A nanobody against a SET domain lysine methyltransferase

Our starting design is a nanobody, modelled against a SET domain-containing protein-lysine N-methyltransferase from Bacteroidota.

The target: MQDTLYVKEVKGKGRGVFSSAPINAGEVVEACKLLVLKPADYDLASASCVINYSFYVDKDERIVGIATGFGSLYNHAAPANASHSIYKEDSRVDIIALRDIAADEEICINYHGEFDNPSTDWFVNRGLAYQP

The starting nanobody: EVQLVESGGGLVQAGESLRLSCAASGSNLNIYLMGWYRQPPGKQREGVAAISSEGTIYYAESVKGRFAISKANAKNTVYLQMNSLRPEDTAVYYCEVWIRFFDYWGQGTQVTVSS

This is the structural model for those sequences.
């Protein structure tokens, strides 16, 4: 499963995650265990680059986790071809294909989704409109 | 630690132009979204414009056609060209950048448009 995932430099975006084999819609791309930080450690993480690699486990309580595997390397797209889902009780984030993803196509998620609702578009909630 | 430096605000007459800039600093920044928000006197903060790392551009309807957002990727700098300014554009303008799920805000720069 993870044997097909690989990292490549993407111009203007840093590192990105790809697969050497096609991935079907609905397939779990990667199940990433999270190193969940204690709430007291949030301020330390936010004062460093560590926070930038985190997922919100509970945004209201300022609980974040560092993903294992490639979890911190998936870039943003809108529309995205994958989503992420947080499973708090299992300290895990799953990356899930939203559509068929071709071999060697970059796998991207939407950073504007809420923790439990990756389809939420942050721009819509702020009154901004896409300009083609 | 990410730091944002805004500049370009000031007092202008209605119909005039201003250009705001915001430079983000820090090591190994991978900014996927840069934008501008404003807080008019006594009102809630509202979005103005945003530009993604891919170059996708978003505007609030109230500024479309008058304001133009752009960026200089090599400098991690975002610009807001504000043309045909109106008194209702008076606000503190904030730069915002996003690195993955986390946002950073500038201190704000005052724009005042007199009649």
């Amino acid at each position: 499963m993870q044997d097909t995932l690989y990292v490549k430099e993407v111009k203007g975006k840093g590192r990105g995650v790809f697969s050497s084999a096609p991935i079907n819609a609905g397939e779990v791309v990667e199940a990433c265990k999270l190193l969940v930080l204690k709430p007291a450690d949030y301020d330390l993480a936010s004062a460093s680059c560590v926070i930038n690699y985190s997922f919100y486990v509970d945004k209201d309580e300022r609980i974040v986790g560092i993903a294992t595997g490639f979890g911190s390397l998936y870039n943003h797209a809108a529309p995205a071809n994958a989503s992420h889902s947080i499973y708090k009780e299992d300290s895990r984030v799953d990356i899930i294909a939203l559509r068929d993803i071709a071999a060697d196509e970059e796998i991207c998620i939407n950073y504007h989704g809420e923790f439990d609702n990756p389809s939420t578009d942050w721009f819509v909630n702020r009154g901004l409109a896409y300009q083609p | 630690e990410v730091q944002l430096v805004e500049s370009g605000g000031g007092l202008v007459q209605a119909g005039e132009s201003l250009r705001l800039s915001c430079a983000a600093s820090g090591s190994n920044l991978n900014i996927y979204l840069m934008g501008w928000y404003r807080q008019p006197p006594g009102k809630q903060r509202e979005g103005v414009a945003a530009i993604s790392s891919e170059g996708t551009i978003y505007y609030a309807e109230s500024v479309k056609g008058r304001f133009a957002i752009s960026k200089a990727n090599a400098k991690n700098t975002v610009y807001l060209q504000m043309n045909s300014l109106r008194p209702e554009d008076t606000a503190v303008y904030y730069c915002e950048v996003w690195i993955r799920f986390f946002d950073y805000w500038g201190q704000g720069t005052q724009v005042t448009v007199s009649s």

Numbering runs sequentially along each chain. The binder's CDR3 lies across an aromatic surface around the target's Phe55, Tyr56 and Tyr111, while its CDR2 follows the target's tail from Leu128 to Gln131. Nobody has measured binding here; every structure and outcome is a computed prediction.

Our first mutant has methionine in place of Tyr58 and threonine in place of Ile99. The tyrosine, in CDR2, rests on the target's Phe123 and tail; the isoleucine, in CDR3, touches the target's Asn52. Should the binder carry both, its predicted affinity falls. No reliable pose emerges to explain why, and we keep the starting design.

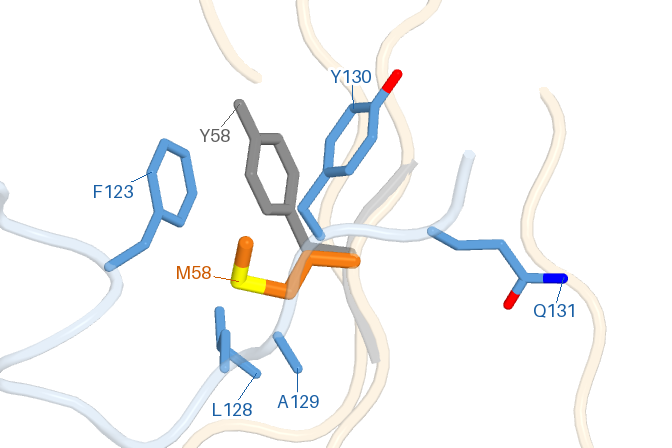
Methionine in place of Tyr58 near the target's Phe123 and Tyr130, with old side chains gray, new ones orange and target residues blue. Throughout, dashed lines are the polar contacts of just the one model drawn; a bond that most other predictions lack is treated as absent in the text.

Now pair methionine in place of Tyr58 with glutamine in place of Tyr59, whose backbone hydrogen-bonds to the target's Ala129. This mutant is predicted to be affinity-enhancing, and becomes the working design. The binder shifts, losing that bond, and Gln59 only grazes the target's Phe123. Met58 settles against the target's Phe115, Trp122 and Phe123, where a flexible, greasy chain plausibly fits well. Since the previous mutant also has Met58, its benefit seems to depend on context.

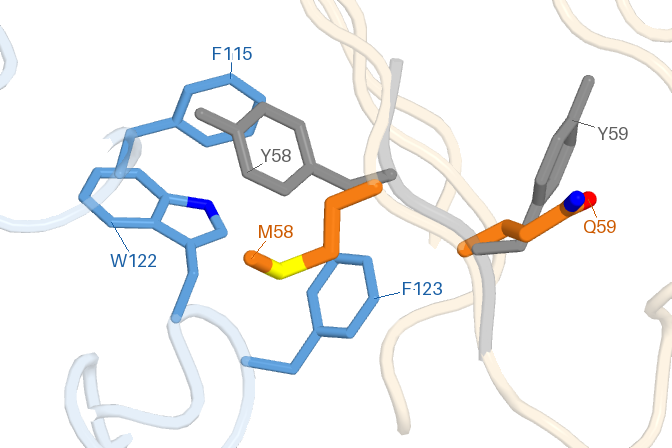
Methionine in place of Tyr58 and glutamine in place of Tyr59, with the target's Phe115, Trp122 and Phe123.

Next come glutamate in place of Tyr32 and tyrosine in place of Phe102. Tyr32, in CDR1, contacts the target's His76, Tyr111 and His112; Phe102 sits by the target's Ile51, Tyr56 and Val64. After these replacements, the binder is expected to hold on far more loosely than the working design. Its placement is uncertain, but burying a charge or a hydroxyl could be costly.

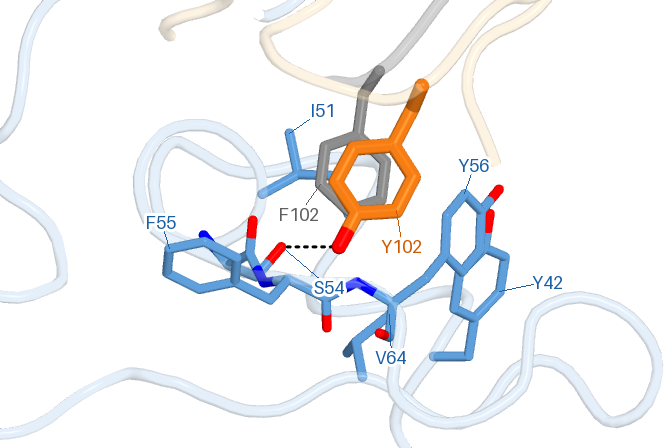
Tyrosine in place of Phe102, among the target's Ile51, Tyr56 and Val64.

In CDR3, take glutamine in place of Glu96 and leucine in place of Trp98. The glutamate forms a salt bridge with the target's Arg126, and the tryptophan lies against that arginine and the target's Trp122. This mutant is predicted to lose affinity. Gln96 scarcely reaches the arginine, Leu98 meets the target's His112 instead, and the binder's Tyr37 loses its hydrogen bond to the target's Trp122. The arginine probably prefers an acid and a broad ring beside it.

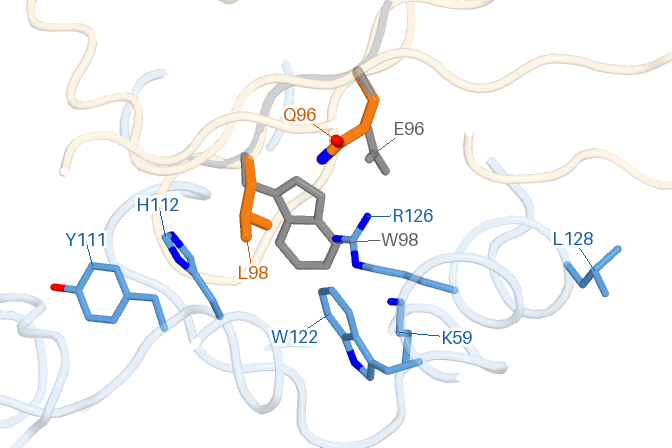
Glutamine in place of Glu96 and leucine in place of Trp98, near the target's His112, Trp122 and Arg126.

Consider phenylalanine in place of Tyr32, beside the target's His76, Tyr111 and His112, with leucine in place of Phe101, which touches the target's Phe55, His84, Ile109 and Tyr111. With both, predicted affinity rises sharply, and this becomes the working design. Phe32 gives up the target's His112 and Leu101 its Ile109, keeping their other partners. The binder's Ser53 and Glu54 now hydrogen-bond to that histidine, although its Arg100 loses bonds to the backbone of the target's Asn52 and Ser54. Trimming these side chains may let CDR2 seat better, but we cannot divide the credit.

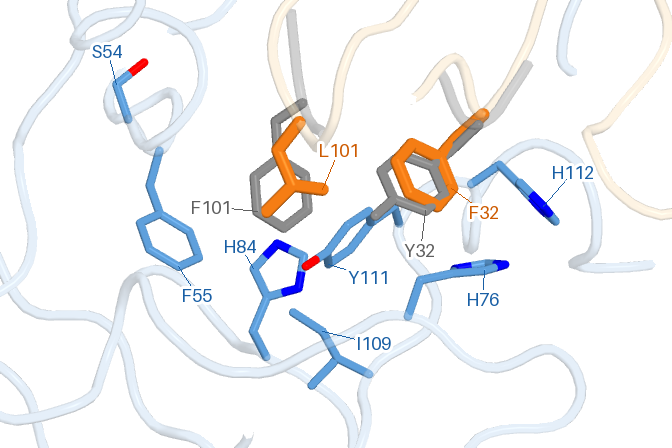
Phenylalanine in place of Tyr32 and leucine in place of Phe101, with the target's Phe55, His76, His84 and Tyr111.

We turn to phenylalanine in place of Met58 and serine in place of Asp103. The methionine occupies the target's Phe115, Trp122 and Phe123 cluster; the aspartate, in CDR3, forms salt bridges with the target's Arg62 and Arg126. The prediction classes this mutant as strongly affinity-reducing, with no dependable pose. Serine cannot supply the charge, and a rigid ring may fit the cluster poorly.

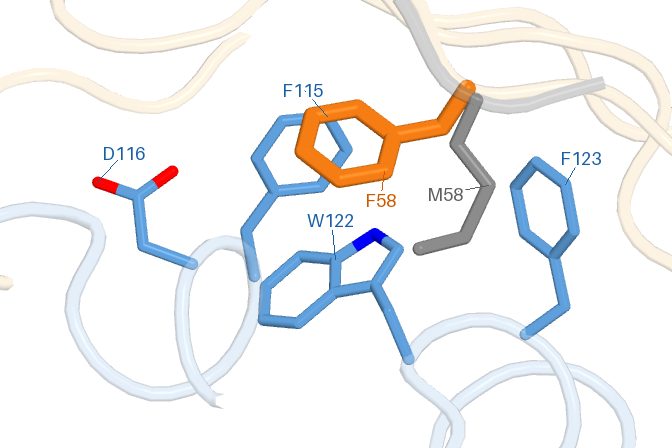
Phenylalanine in place of Met58, beside the target's Phe115, Trp122 and Phe123.

Here we have tyrosine in place of Leu33 and serine in place of Trp98. The leucine, in CDR1, nestles against the target's His112, Phe115 and Trp122, and the tryptophan against its Tyr56, Trp122 and Arg126. The modelled binder then holds on much more loosely. The model cannot place it reliably; perhaps tyrosine crowds one spot while serine leaves the other empty.

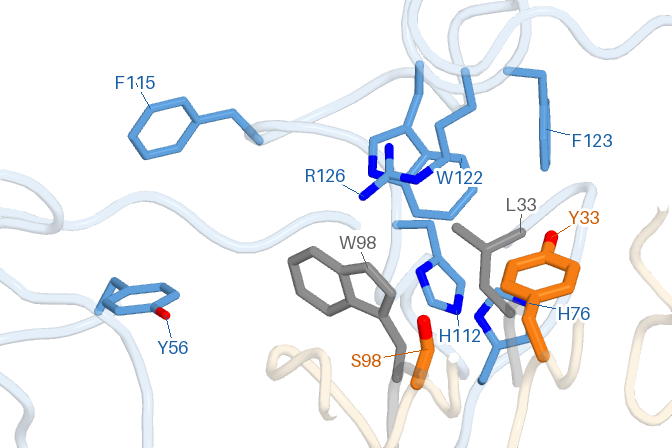
Tyrosine in place of Leu33 and serine in place of Trp98, around the target's Phe115, Trp122 and Arg126.

Try isoleucine in place of Met58, in the aromatic cluster, and tryptophan in place of Phe102, now in a pocket of the target's Tyr42, Ile51, Tyr56 and Val64. This mutant is expected to lose much of its affinity, and its pose is unresolved. Both replacements are hydrophobic, so branching or bulk may be the trouble.

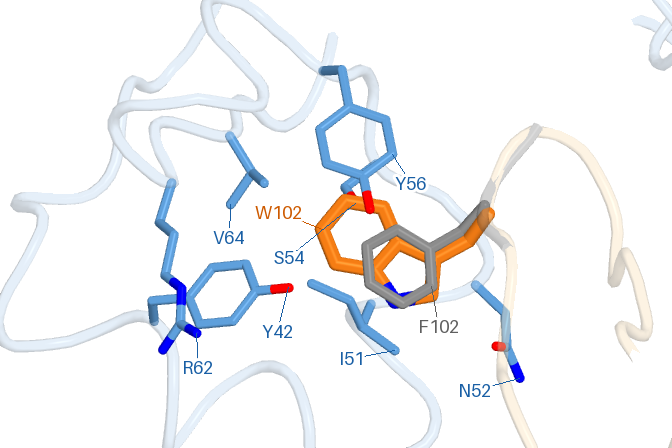
Tryptophan in place of Phe102, among the target's Tyr42, Ile51, Tyr56 and Val64.

Then comes threonine in place of both Ser53 and Asp103. The serine hydrogen-bonds to the target's His112; the aspartate bonds to its Tyr56, Arg62 and Arg126. Should the binder carry these, predicted affinity drops steeply. There is no trustworthy structure, but removing the charge between the arginines is again a suspect.

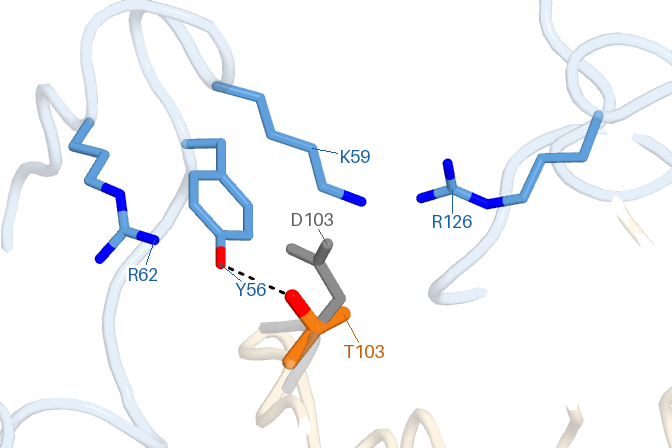
Threonine in place of Asp103, near the target's Tyr56, Arg62 and Arg126.

In CDR2, take valine in place of Ala50 and glutamine in place of Thr56. Both original residues touch the target's Phe115, and the alanine also reaches its Phe123. The computed verdict is strongly affinity-reducing. Both new residues still meet Phe115, but Val50 loses Phe123. Farther away, the binder's Phe102 slips off the target's Val64, and its Asp103 no longer rests against the target's Tyr56. Extra bulk may be nudging the binder out of its seat.

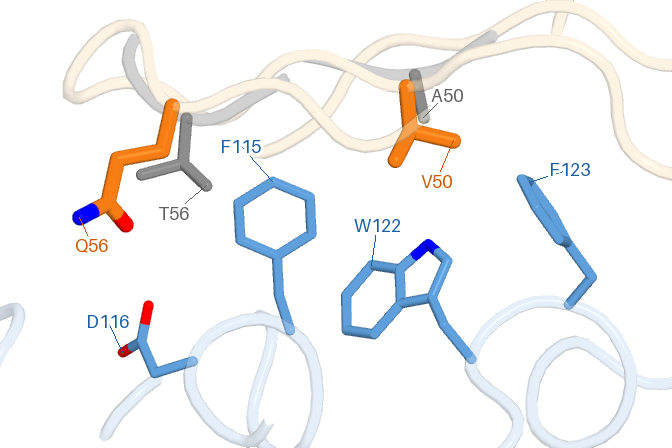
Valine in place of Ala50 and glutamine in place of Thr56, with the target's Phe115 and Phe123.

Now we put tryptophan in place of Leu33, against the target's His112, Phe115 and Trp122, and threonine in place of Phe102, in the pocket by the target's Val64. Afterwards, the predicted grip is far looser than the working design's. With no credible pose, we can only suspect that one site is overfilled and the other underfilled.

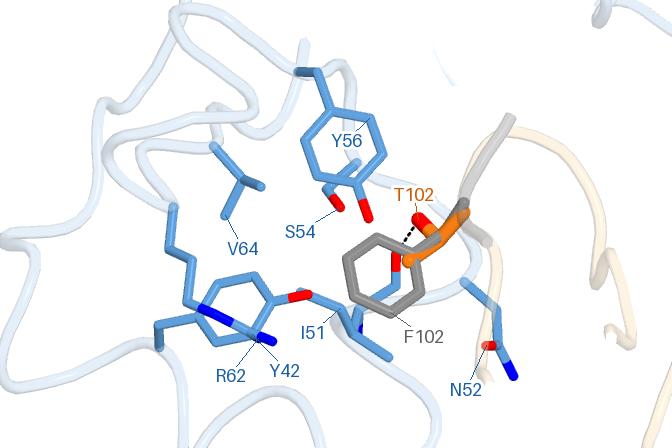
Threonine in place of Phe102, near the target's Tyr42, Ile51, Tyr56 and Val64.

Another mutant combines phenylalanine in place of Leu33, at that same site, with asparagine in place of Arg100. This CDR3 arginine hydrogen-bonds to the target's Tyr111 and the backbone of its Tyr53 and Gly71. The mutant is predicted to lose a great deal of affinity, and finds no convincing position. Asparagine is probably too short to span those partners, though the new ring may also contribute.

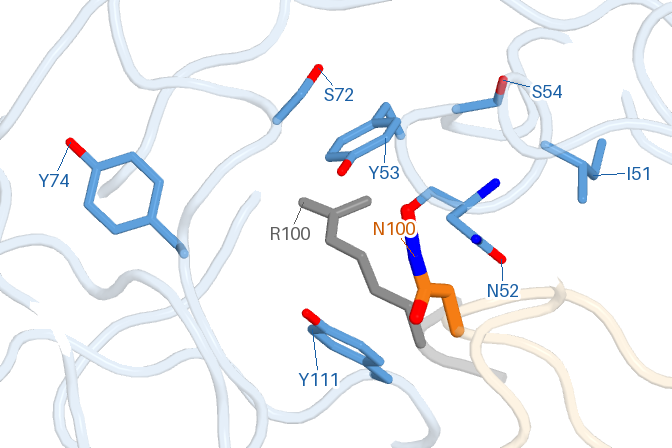
Asparagine in place of Arg100, with the target's Tyr53, Ser72 and Tyr111.

Suppose we use glycine in place of Ala50, beside the target's Phe115 and Phe123, and arginine in place of Glu54, which hydrogen-bonds to the target's His76 and His112. Expected affinity then falls a long way, leaving the pose in doubt. Glycine removes a snug methyl group, and arginine cannot accept hydrogen bonds as glutamate does; either could matter.

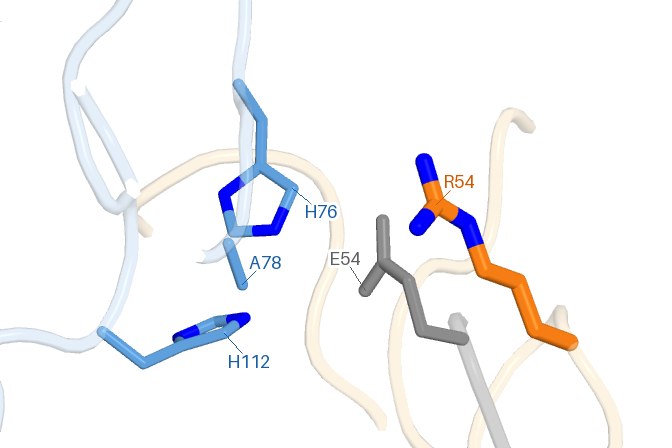
Arginine in place of Glu54, near the target's His76, Ala78 and His112.

Next, alanine in place of Met58 accompanies glutamate in place of Trp98. Both original residues lean on the target's Trp122. This pair is predicted to be heavily affinity-reducing, without a reliable structure. Even with the target's Arg126 nearby, an added acid apparently cannot make up for the lost hydrophobic surface.

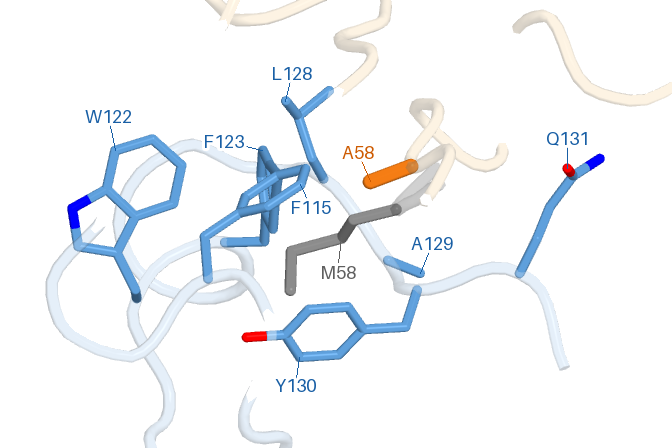
Alanine in place of Met58, with the target's Phe115, Trp122 and Phe123.

Alanine in place of Met58, in the aromatic cluster, also appears with leucine in place of Ile99, next to the target's Asn52. After this combination, the modelled hold is much looser, and the placement again unclear. Leucine is the milder change, which points tentatively to the space alanine leaves.

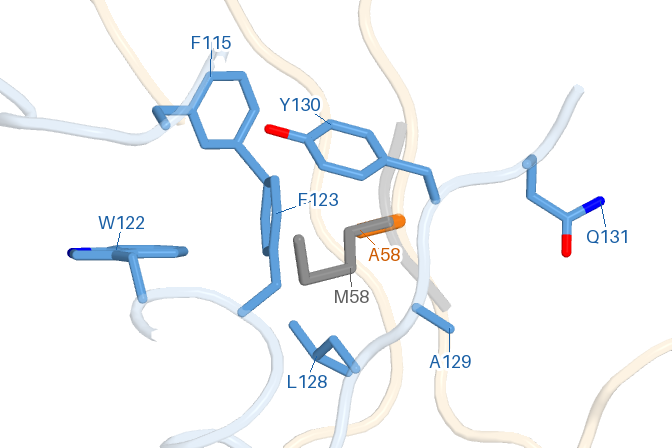
Alanine in place of Met58, near the target's Phe115, Trp122 and Tyr130.

Take phenylalanine in place of Leu33, by the target's His112, Phe115 and Trp122, with histidine in place of Phe102, in the hydrophobic pocket. This mutant is expected to lose affinity substantially. The binder shifts back toward the target's tail, and Phe33 lies on the target's Trp122 and Phe123, away from Phe115. His102 hydrogen-bonds to the target's Ile51, Ser54 and Tyr56 but leaves its Tyr42 and Val64. The new polar bonds seemingly do not repay the lost packing.

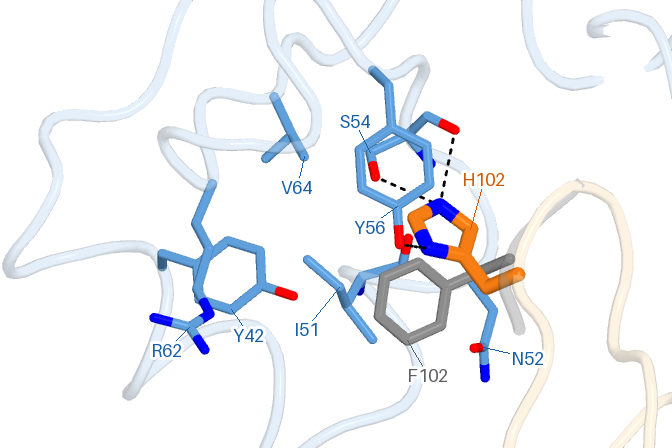
Histidine in place of Phe102, with the target's Ile51, Ser54, Tyr56 and Val64.

The best design overall therefore carries Phe32, Met58, Gln59 and Leu101. It is predicted to bind far better than the start, with moderate confidence in its interface.

Its sequence: EVQLVESGGGLVQAGESLRLSCAASGSNLNIFLMGWYRQPPGKQREGVAAISSEGTIMQAESVKGRFAISKANAKNTVYLQMNSLRPEDTAVYYCEVWIRLFDYWGQGTQVTVSS

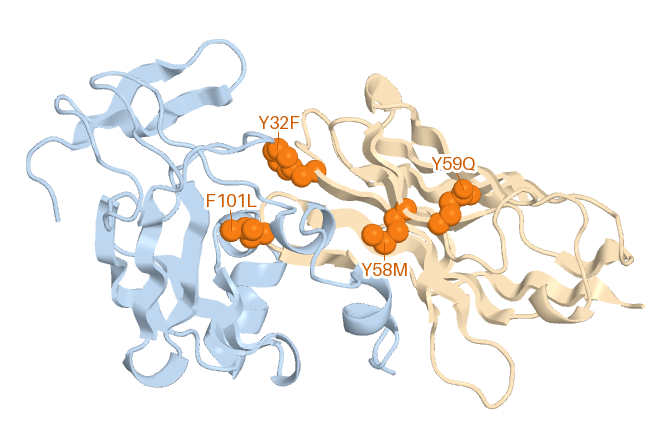
The final complex, with the target pale blue, the binder pale orange and the replaced side chains as orange spheres.

So what does this target want? Because replacements come in pairs, each preference is an inference. Against the target's Phe115, Trp122 and Phe123, the predictions favor a fitted hydrophobic surface from the binder: flexible Met58, in the company of Gln59, with modest Leu33, small Ala50 and broad Trp98. Around the target's Tyr111, they favor the binder's Phe32 and Leu101 together, alongside its long Arg100. The pocket by the target's Val64 appears to suit the binder's Phe102 best.

Among polar contacts, the predictions favor the binder's acidic Glu96 and Asp103 facing the target's arginines, and its Ser53 and Glu54 bonding to the target's histidines. They disfavor neutralizing or reversing those charges, putting rings at binder position 33, resizing positions 50 and 58, shrinking position 98, and making position 102 larger or more polar.